# Reading an interface: a minibinder against NrdR

A phenylalanine on a helix near the C-terminus of the transcriptional repressor NrdR is the landmark of this binding site. Our target is NrdR from Actinomycetes, and our binder is a 71-residue minibinder whose first helix and later strands gather around that ring. All structures and outcomes here are computed, so each change in binding is a prediction rather than a measurement.

Target sequence: MRCLFCRSDDTKVIDSRTSEDGISIRRRRECQLCKRRFSTLETASLTVIKRNGTSEPFRREKVVTGVHKACQGRPVTKADLAVLAQRVEESLRASGNSQVDSNDIGLAILPELLRLDQVAYIRFASVYQDFDSLEDFSRAVERLKNQ

Starting binder: MRYRLEADEEELPERVRRFIRRVVRIVRDKLGDEASLVIMPFKHEDEWIVHASVTVGPGRRLHPLFTLRLQ

The predicted pose of the binder on its target:
Amino acid sequence: MRCLFCRSDDTKVIDSRTSEDGISIRRRRECQLCKRRFSTLETASLTVIKRNGTSEPFRREKVVTGVHKACQGRPVTKADLAVLAQRVEESLRASGNSQVDSNDIGLAILPELLRLDQVAYIRFASVYQDFDSLEDFSRAVERLKNQ
Amino acid sequence: MRYRLEADEEELPERVRRFIRRVVRIVRDKLGDEASLVIMPFKHEDEWIVHASVTVGPGRRLHPLFTLRLQ
């Protein structure tokens, strides 16, 4: 890998650590020309396709910010949200797809948020459709089939 | 159909369990093997809320909510 400082191709790994979640590898590198050190992170490809057609890498921090408002005033810690974001990433990667959209991410958040805090879950899931009868539900399911 | 219940089934009242079985049956009967269903029941105040997520494919989703009043 090319040195970030002098652009020499002569760099070597002096340390490798697998992340605690086991899905990324942090490497410490040293340039053999300028002797400066820098770190790199290796992860499997997972990209988020936005509605405008652009893509970006998946980031756990976006999951945390995405649920933040729903969790305001709740007994939900920063560590709880970090665990939630980790499990969301694991769920998305377990699908085997290297590309997901915002709806896929939202669906992955729902069960994790319910497990964490019911009030935050209800706030986050405000787009749910109320059904008073199974007959109305059955018709909605039928429309979903025929789309 | 891929189905997941996000609850300990033994802790659910029988009426809630029966309702969930009917929901599962509807989704299985109408959508078959292509569907995924997640059901998230919980008690809120004096009622049981049953939230679900039904997915058939990209862009084809339904998120039903049911409120069951028990005694």

The landmark is target Phe137. At the start, binder helix 1 lies against it and its neighbours Leu134 and Val141, while binder strand 2 covers another nonpolar patch around target Leu110, Leu114 and Tyr121. Binder His63 and Leu65 make backbone hydrogen bonds with a target loop at Gln129 and Phe131.

Every substitution is made in the binder. Each design is built from and compared with the current lead, the best design so far.

## 1. His51→Phe

Carrying His51→Phe, the binder is predicted to be weaker than the starting design. On strand 3, histidine rests against target Tyr121 and Tyr128 and hydrogen-bonds to the former. Phenylalanine keeps a ring but cannot make that bond. The variant cannot be placed reliably on the target, however, so we cannot tell whether this matters. The starting design remains the lead.

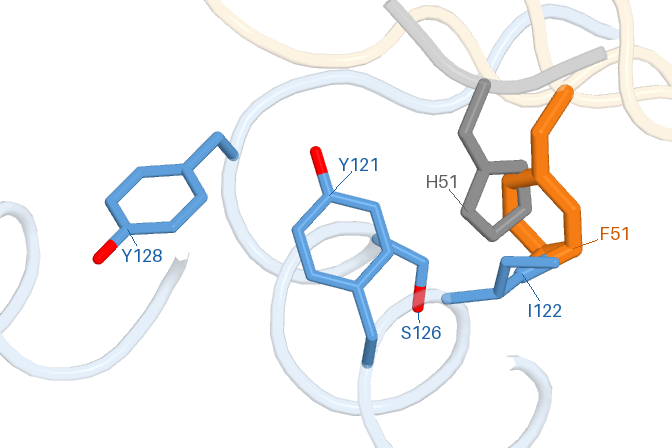
His51→Phe near target Tyr121 and Tyr128, with the old side chain in gray, the new one in orange and target residues in blue. In every panel, a dashed line is a polar contact in that particular model; the text goes by what most predictions agree on, which may be fewer bonds.

## 2. Ile26→Tyr and Lys30→Met

Swap in Ile26→Tyr and Lys30→Met, and predicted binding weakens. On helix 1, Ile26 fits against target Leu134, Phe137 and Ser138, while Lys30 touches target Val141 and forms a salt bridge with Glu142. Tyrosine adds bulk and methionine removes the charge. Either could be costly, but the modelled complex is too uncertain to say, and neither is kept.

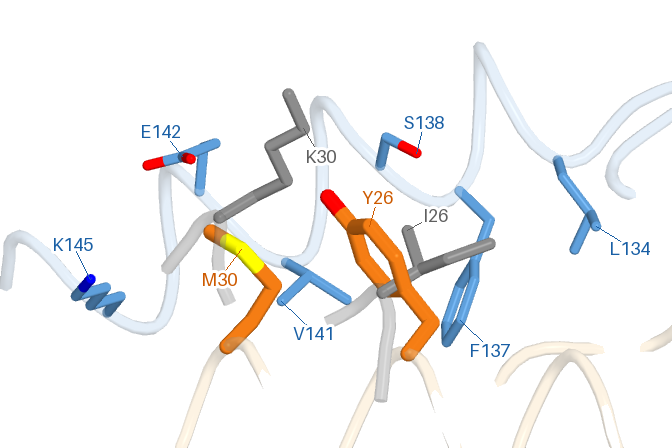
Ile26→Tyr and Lys30→Met beside target Leu134, Phe137, Val141 and Glu142.

## 3. Lys30→Tyr and Met40→Leu

In the variant with Lys30→Tyr and Met40→Leu, computed binding is weaker than in the current lead. Tyrosine cannot preserve the salt bridge to target Glu142. On strand 2, flexible Met40 lies against target Leu110, Pro111, Leu114 and Tyr121, where a shorter, branched leucine may fit less well. No dependable structure emerges to test either idea, and the lead stands.

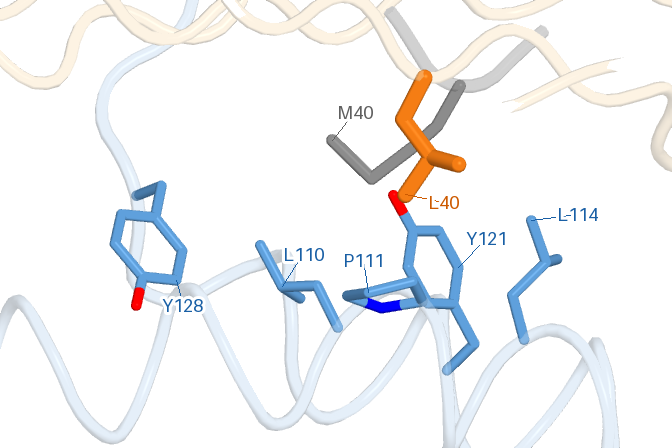
Met40→Leu among target Leu110, Pro111, Leu114 and Tyr121.

## 4. Arg22→Tyr and Phe42→Leu

For Arg22→Tyr with Phe42→Leu, the predicted verdict is an impaired binder. Arg22 on helix 1 leans on target Leu134, and Phe42 on strand 2 meets target Leu114, Gln118, Tyr121 and Ile122. Leucine might cover that patch less fully, but the new contacts are unresolved and the tyrosine could equally be responsible. Both are dropped.

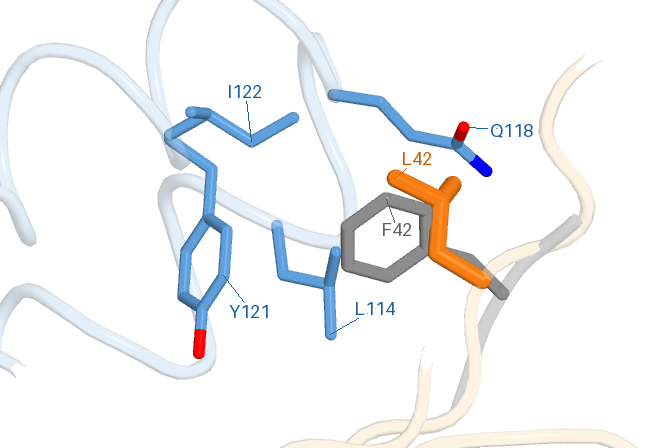
Phe42→Leu, overlaid on the earlier design's pose, near target Leu114, Gln118, Tyr121 and Ile122.

## 5. Arg22→Glu

The binder with Arg22→Glu is predicted to outbind the current lead. Glutamate rests on target Leu134 just as arginine does; both have methylene groups that can lie against a leucine. The charge reverses, yet no new salt bridge appears here, so the contacts do not explain the gain. This design becomes the current lead.

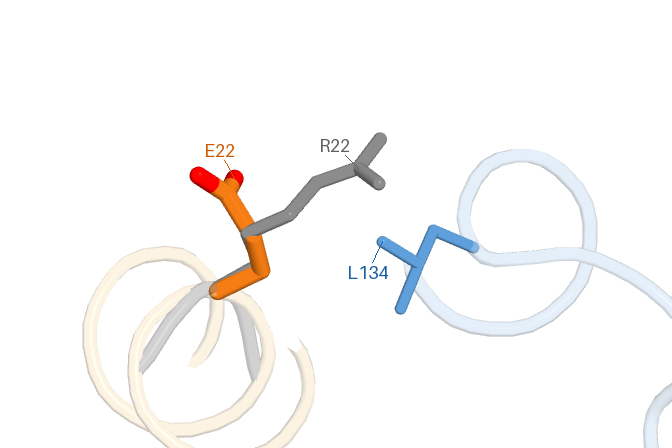
Arg22→Glu beside target Leu134, with the old binder overlaid on the new pose.

## 6. Lys30→Trp

Carrying Lys30→Trp, the binder is expected to be far weaker than the current lead. Lysine offers a slender hydrocarbon chain to target Val141 and a positive tip to Glu142, whereas tryptophan is broad and neutral. Its placement is uncertain, but this single substitution suggests that lysine's charge, shape or both matter, in keeping with designs 2 and 3. Lys30 stays.

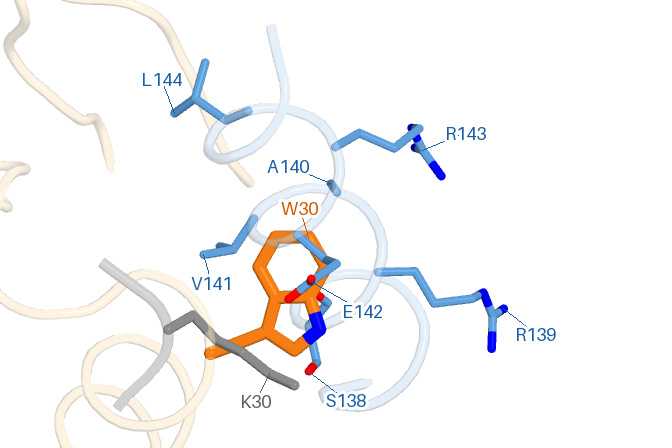
Lys30→Trp, overlaid on the earlier design's pose, near target Ser138, Val141 and Glu142.

## 7. Glu6→Arg and Glu22→Asp

Swap in Glu6→Arg and Glu22→Asp, and the binder ends up weaker in the prediction. Glu6, in a loop, has no consistent target partner in the current lead. Aspartate at position 22 keeps the charge but may reach target Leu134 less easily. Without a trustworthy model of the complex, the cause stays open, and both glutamates are retained.

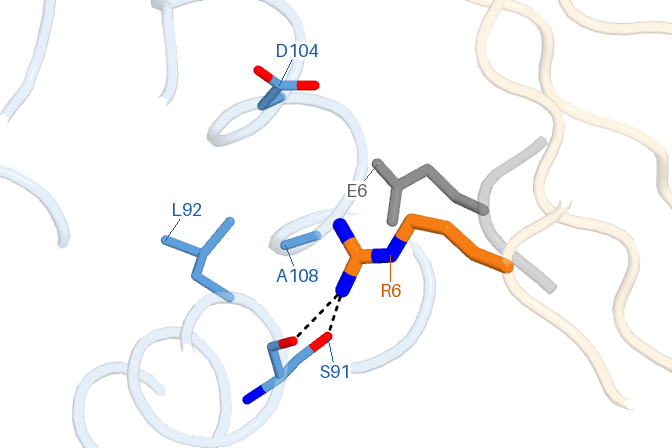
Glu6→Arg with target Ser91, Leu92, Asp104 and Ala108.

## 8. His63→Glu and Pro64→Ala

In the variant with His63→Glu and Pro64→Ala, the modelled association is weaker than in the current lead. Loop residue His63 lies against target Tyr128 and pairs its backbone with Gln129, while Pro64 on strand 5 nestles against target Phe131 and Phe137. Glutamate could still make the backbone bond, so lost ring packing is a plausible cost, although the new arrangement is unclear. The lead is unchanged.

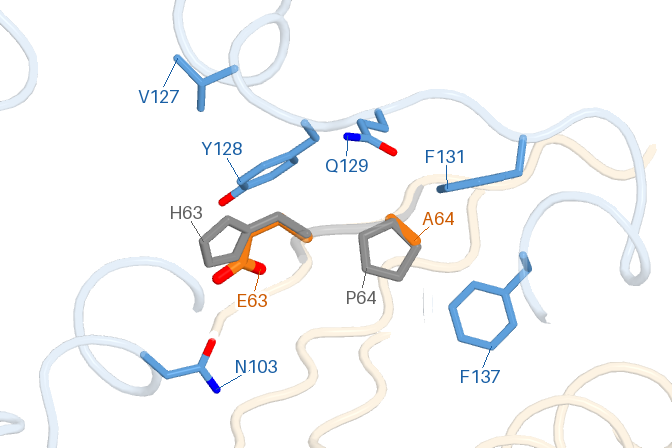
His63→Glu and Pro64→Ala near target Tyr128, Gln129, Phe131 and Phe137.

## 9. Val27→Trp

For Val27→Trp, the computed verdict is a severely impaired binder. Val27 on helix 1 touches target Phe137, a ring already surrounded by other binder side chains. Tryptophan probably has too little room, though this is an inference because no reliable binding geometry is found. Valine stays.

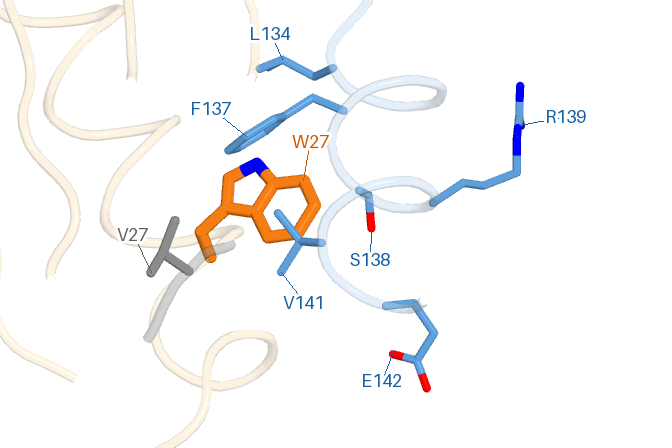
Val27→Trp, overlaid on the earlier design's pose, near target Leu134, Phe137 and Val141.

## 10. Leu31→Tyr and Ala52→Thr

The binder with Leu31→Tyr and Ala52→Thr is predicted to underperform the current lead by a wide margin. Leu31 on helix 1 meets target Val141 and Lys145, and Ala52 on strand 3 only grazes target Tyr128. Each substitution adds bulk and a hydroxyl, which could disturb the interface or the binder's own fold. The model cannot settle where either new side chain sits, and both are discarded.

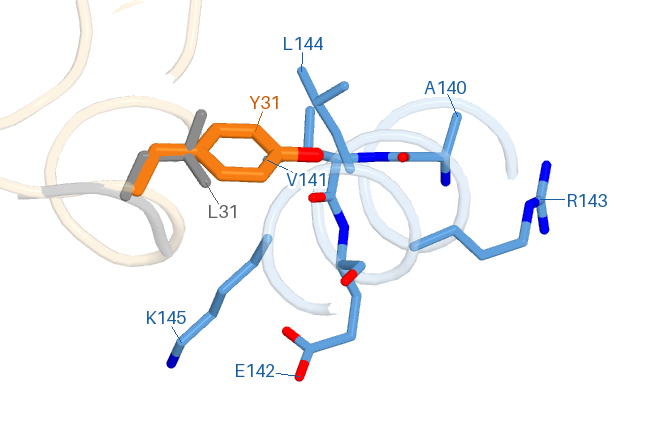
Leu31→Tyr, overlaid on the earlier design's pose, near target Val141, Leu144 and Lys145.

## 11. Ile26→Leu and Leu65→Phe

Carrying Ile26→Leu and Leu65→Phe, the binder is expected to be weaker than the current lead. Leucine shifts the branch point of a side chain fitted against target Leu134, Phe137 and Ser138. On strand 5, Leu65 lies against target Asp130, whose charge a phenylalanine would do little to complement. The complex is poorly defined, so neither can be singled out, and the lead holds.

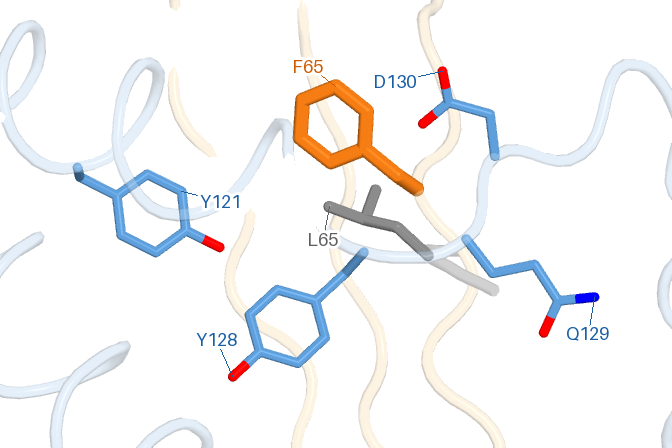
Leu65→Phe near target Tyr121, Tyr128, Gln129 and Asp130.

## 12. Phe42→Met and Leu65→Arg

Swap in Phe42→Met and Leu65→Arg, and predicted binding becomes far stronger. In the current lead, Phe42 touches target Leu114 and Tyr121; flexible methionine keeps these and also reaches Leu110 and Pro111. Arg65 preserves the backbone bonds to target Gln129 and Phe131 and adds a salt bridge to Asp130.

Elsewhere, binder Ile26 gains target Val141, and binder Arg60 hydrogen-bonds to the backbone of target Leu144. Binder Met40, Val56 and Leu62 lose touch with target Leu110, Leu144 and Val141, respectively. Broader packing at 42 and charge pairing at 65 are both plausible contributors, but their shares cannot be separated. Both pass into the new lead.

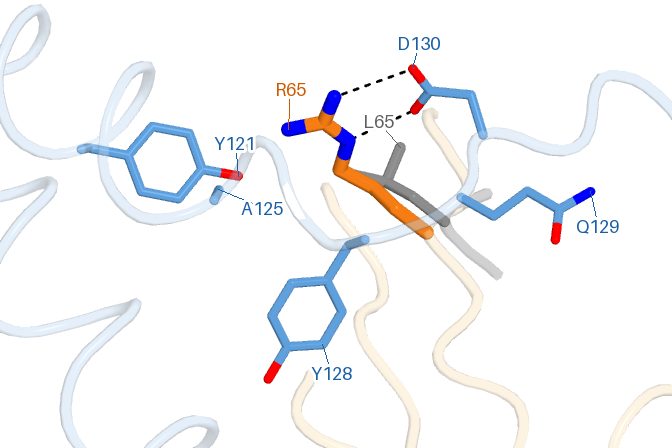
Leu65→Arg near target Tyr128, Gln129 and Asp130.

## 13. Thr55→His and Arg61→Trp

In the variant with Thr55→His and Arg61→Trp, computed binding is far weaker than in the current lead. On strand 3, histidine turns a glancing contact with target Asn103 into packing and a hydrogen bond. On strand 4, tryptophan removes a positive charge close to target Arg51 but only brushes target Leu144. That leucine also loses packing from binder Arg60 and gains it from binder Val56.

These contacts do not account for so large a loss, a reminder that adding a bond and removing a repulsion need not improve a design. Neither substitution is kept.

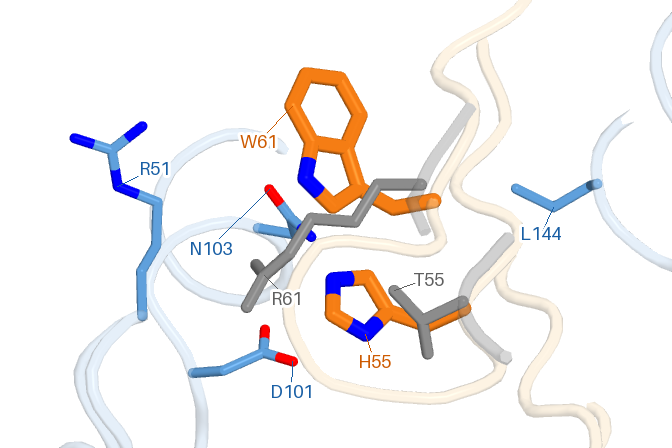
Thr55→His and Arg61→Trp with target Arg51, Asp101, Asn103 and Leu144.

## 14. Pro64→Ala

For Pro64→Ala alone, the predicted verdict is a greatly impaired binder. Alanine still touches target Phe131 and Phe137, but other contacts shift: binder Arg60 stops packing against target Leu144 and Gln147, and binder Glu6 approaches the like charge of target Asp104, while binder Val56 and Leu62 regain some packing. Proline restricts the backbone, so its ring may both fill this space and hold the segment in position. Pro64 stays.

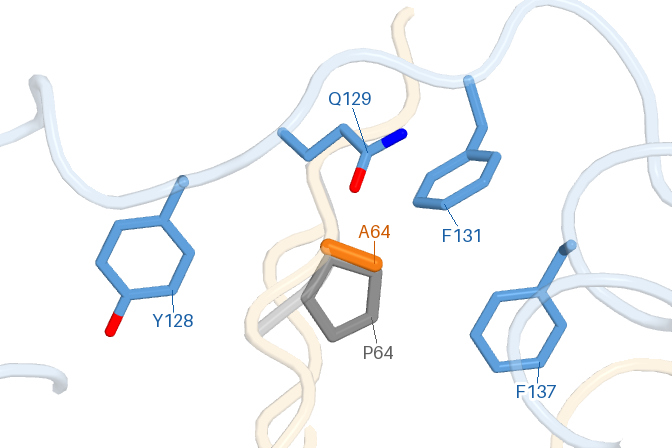
Pro64→Ala beside target Phe131 and Phe137.

## 15. Ile26→Arg and His51→Val

The binder with Ile26→Arg and His51→Val falls far short of the current lead in predicted binding. Arg26 makes a salt bridge with target Glu135 and hydrogen bonds to Ser138 and the Leu134 backbone, but gives up isoleucine's contact with target Phe137 and Val141. Val51 keeps target Tyr128 while losing Leu110 and the bond to Tyr121. Strand 2 contacts also rearrange, and binder Arg4 loses a salt bridge to target Asp104. The new polar contacts apparently cannot repay these losses, and the pair is rejected.

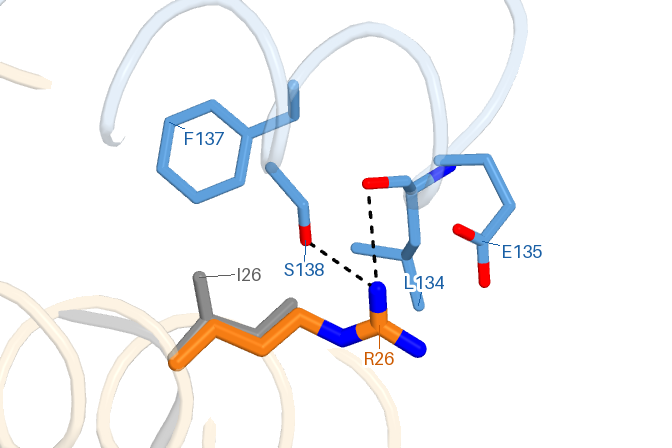
Ile26→Arg near target Leu134, Glu135, Phe137 and Ser138, with the old binder overlaid on the new pose.

## 16. Phe66→Tyr

Carrying Phe66→Tyr, the binder is modelled as weaker than the current lead. Phe66 on strand 5 clusters with target Phe131 and Phe137. Tyrosine keeps Phe131 but leaves Phe137 for target Asp132 and Ser133, hydrogen-bonding to the Asp132 backbone. The hydroxyl seems to draw the ring toward a polar partner at the expense of aromatic packing. Phenylalanine is retained.

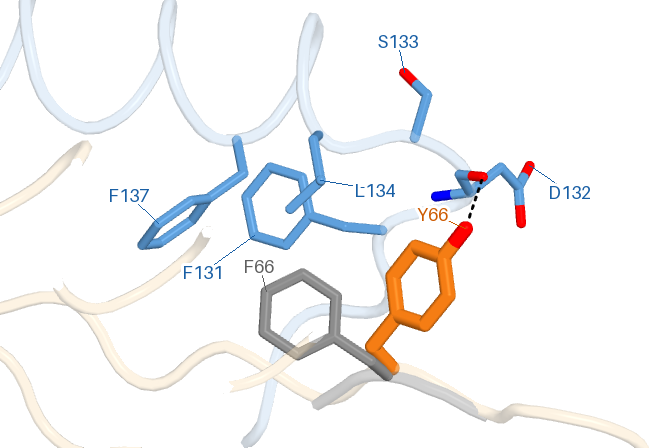
Phe66→Tyr with target Phe131, Asp132, Ser133 and Phe137.

## 17. Val38→Thr and His51→Phe

Swap in Val38→Thr and His51→Phe, and the binder ends up stronger in the prediction. On strand 2, threonine, similar in shape to valine, keeps the contact with target Leu107 and adds a hydrogen bond to Asp104. Phe51 gives up the hydrogen bond to target Tyr121 but packs against it and Ala125, retaining Leu110 and Tyr128. Binder Arg2 gains a salt bridge to target Asp104 and binder Arg4 a hydrogen bond to target Ser95, although binder Glu6 now sits near the negative charge of Asp104.

Recall that His51→Phe alone lowers predicted binding in design 1. The difference may lie in Thr38 or in the substitutions adopted since, so we cannot say that phenylalanine helps by itself. Both substitutions are carried forward.

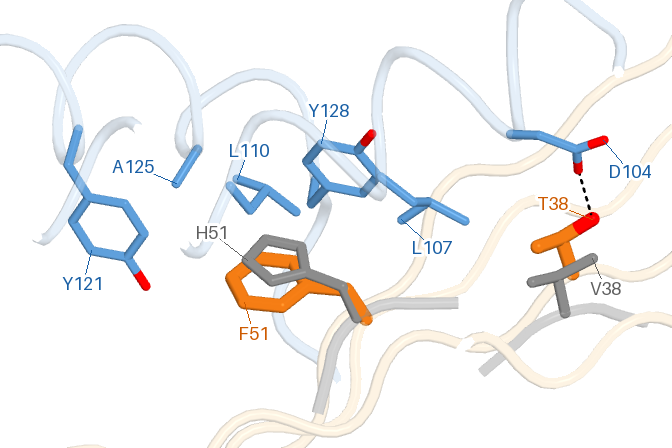
Val38→Thr and His51→Phe with target Asp104, Leu107, Leu110, Tyr121, Ala125 and Tyr128.

## What NrdR wants from a binder

Design 17 is the best overall. It combines Arg22→Glu, Val38→Thr, Phe42→Met, His51→Phe and Leu65→Arg, has a confidently modelled interface, and is predicted to bind far better than the start.

Final binder: MRYRLEADEEELPERVRRFIREVVRIVRDKLGDEASLTIMPMKHEDEWIVFASVTVGPGRRLHPRFTLRLQ

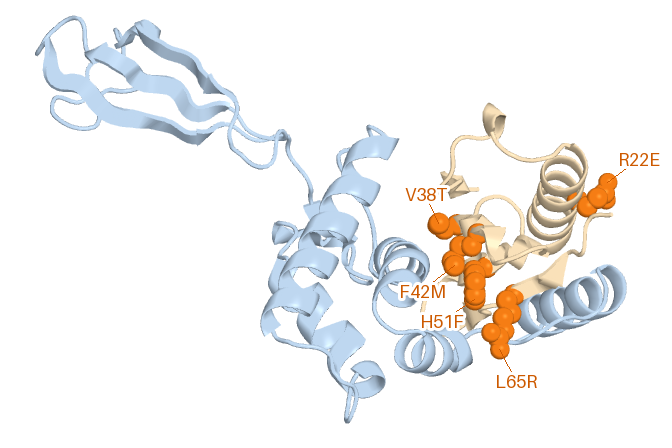
The final complex, with the target in pale blue, the binder in pale orange and side chains that differ from the start as orange spheres.

The predictions favor snug nonpolar packing around target Phe137, supplied by binder Ile26, Val27, Pro64 and Phe66. Single substitutions support keeping 27 small, 64 a proline and 66 free of a hydroxyl. Over the target patch around Leu110 and Tyr121, the favored binder has a flexible Met42 and an aromatic Phe51, though each is adopted only alongside another substitution.

Around this packing, the predictions favor polar groups matched to the target's acids: binder Lys30 for Glu142, Arg65 for Asp130 and Thr38 for Asp104. Binder positions 63 and 65 keep their backbone pairing with the target loop, and glutamate is preferred to arginine at 22 for reasons the contacts leave open. The predictions argue against large aromatics on the contact face of helix 1, and against buying new hydrogen bonds or salt bridges at the price of contact with target Phe137.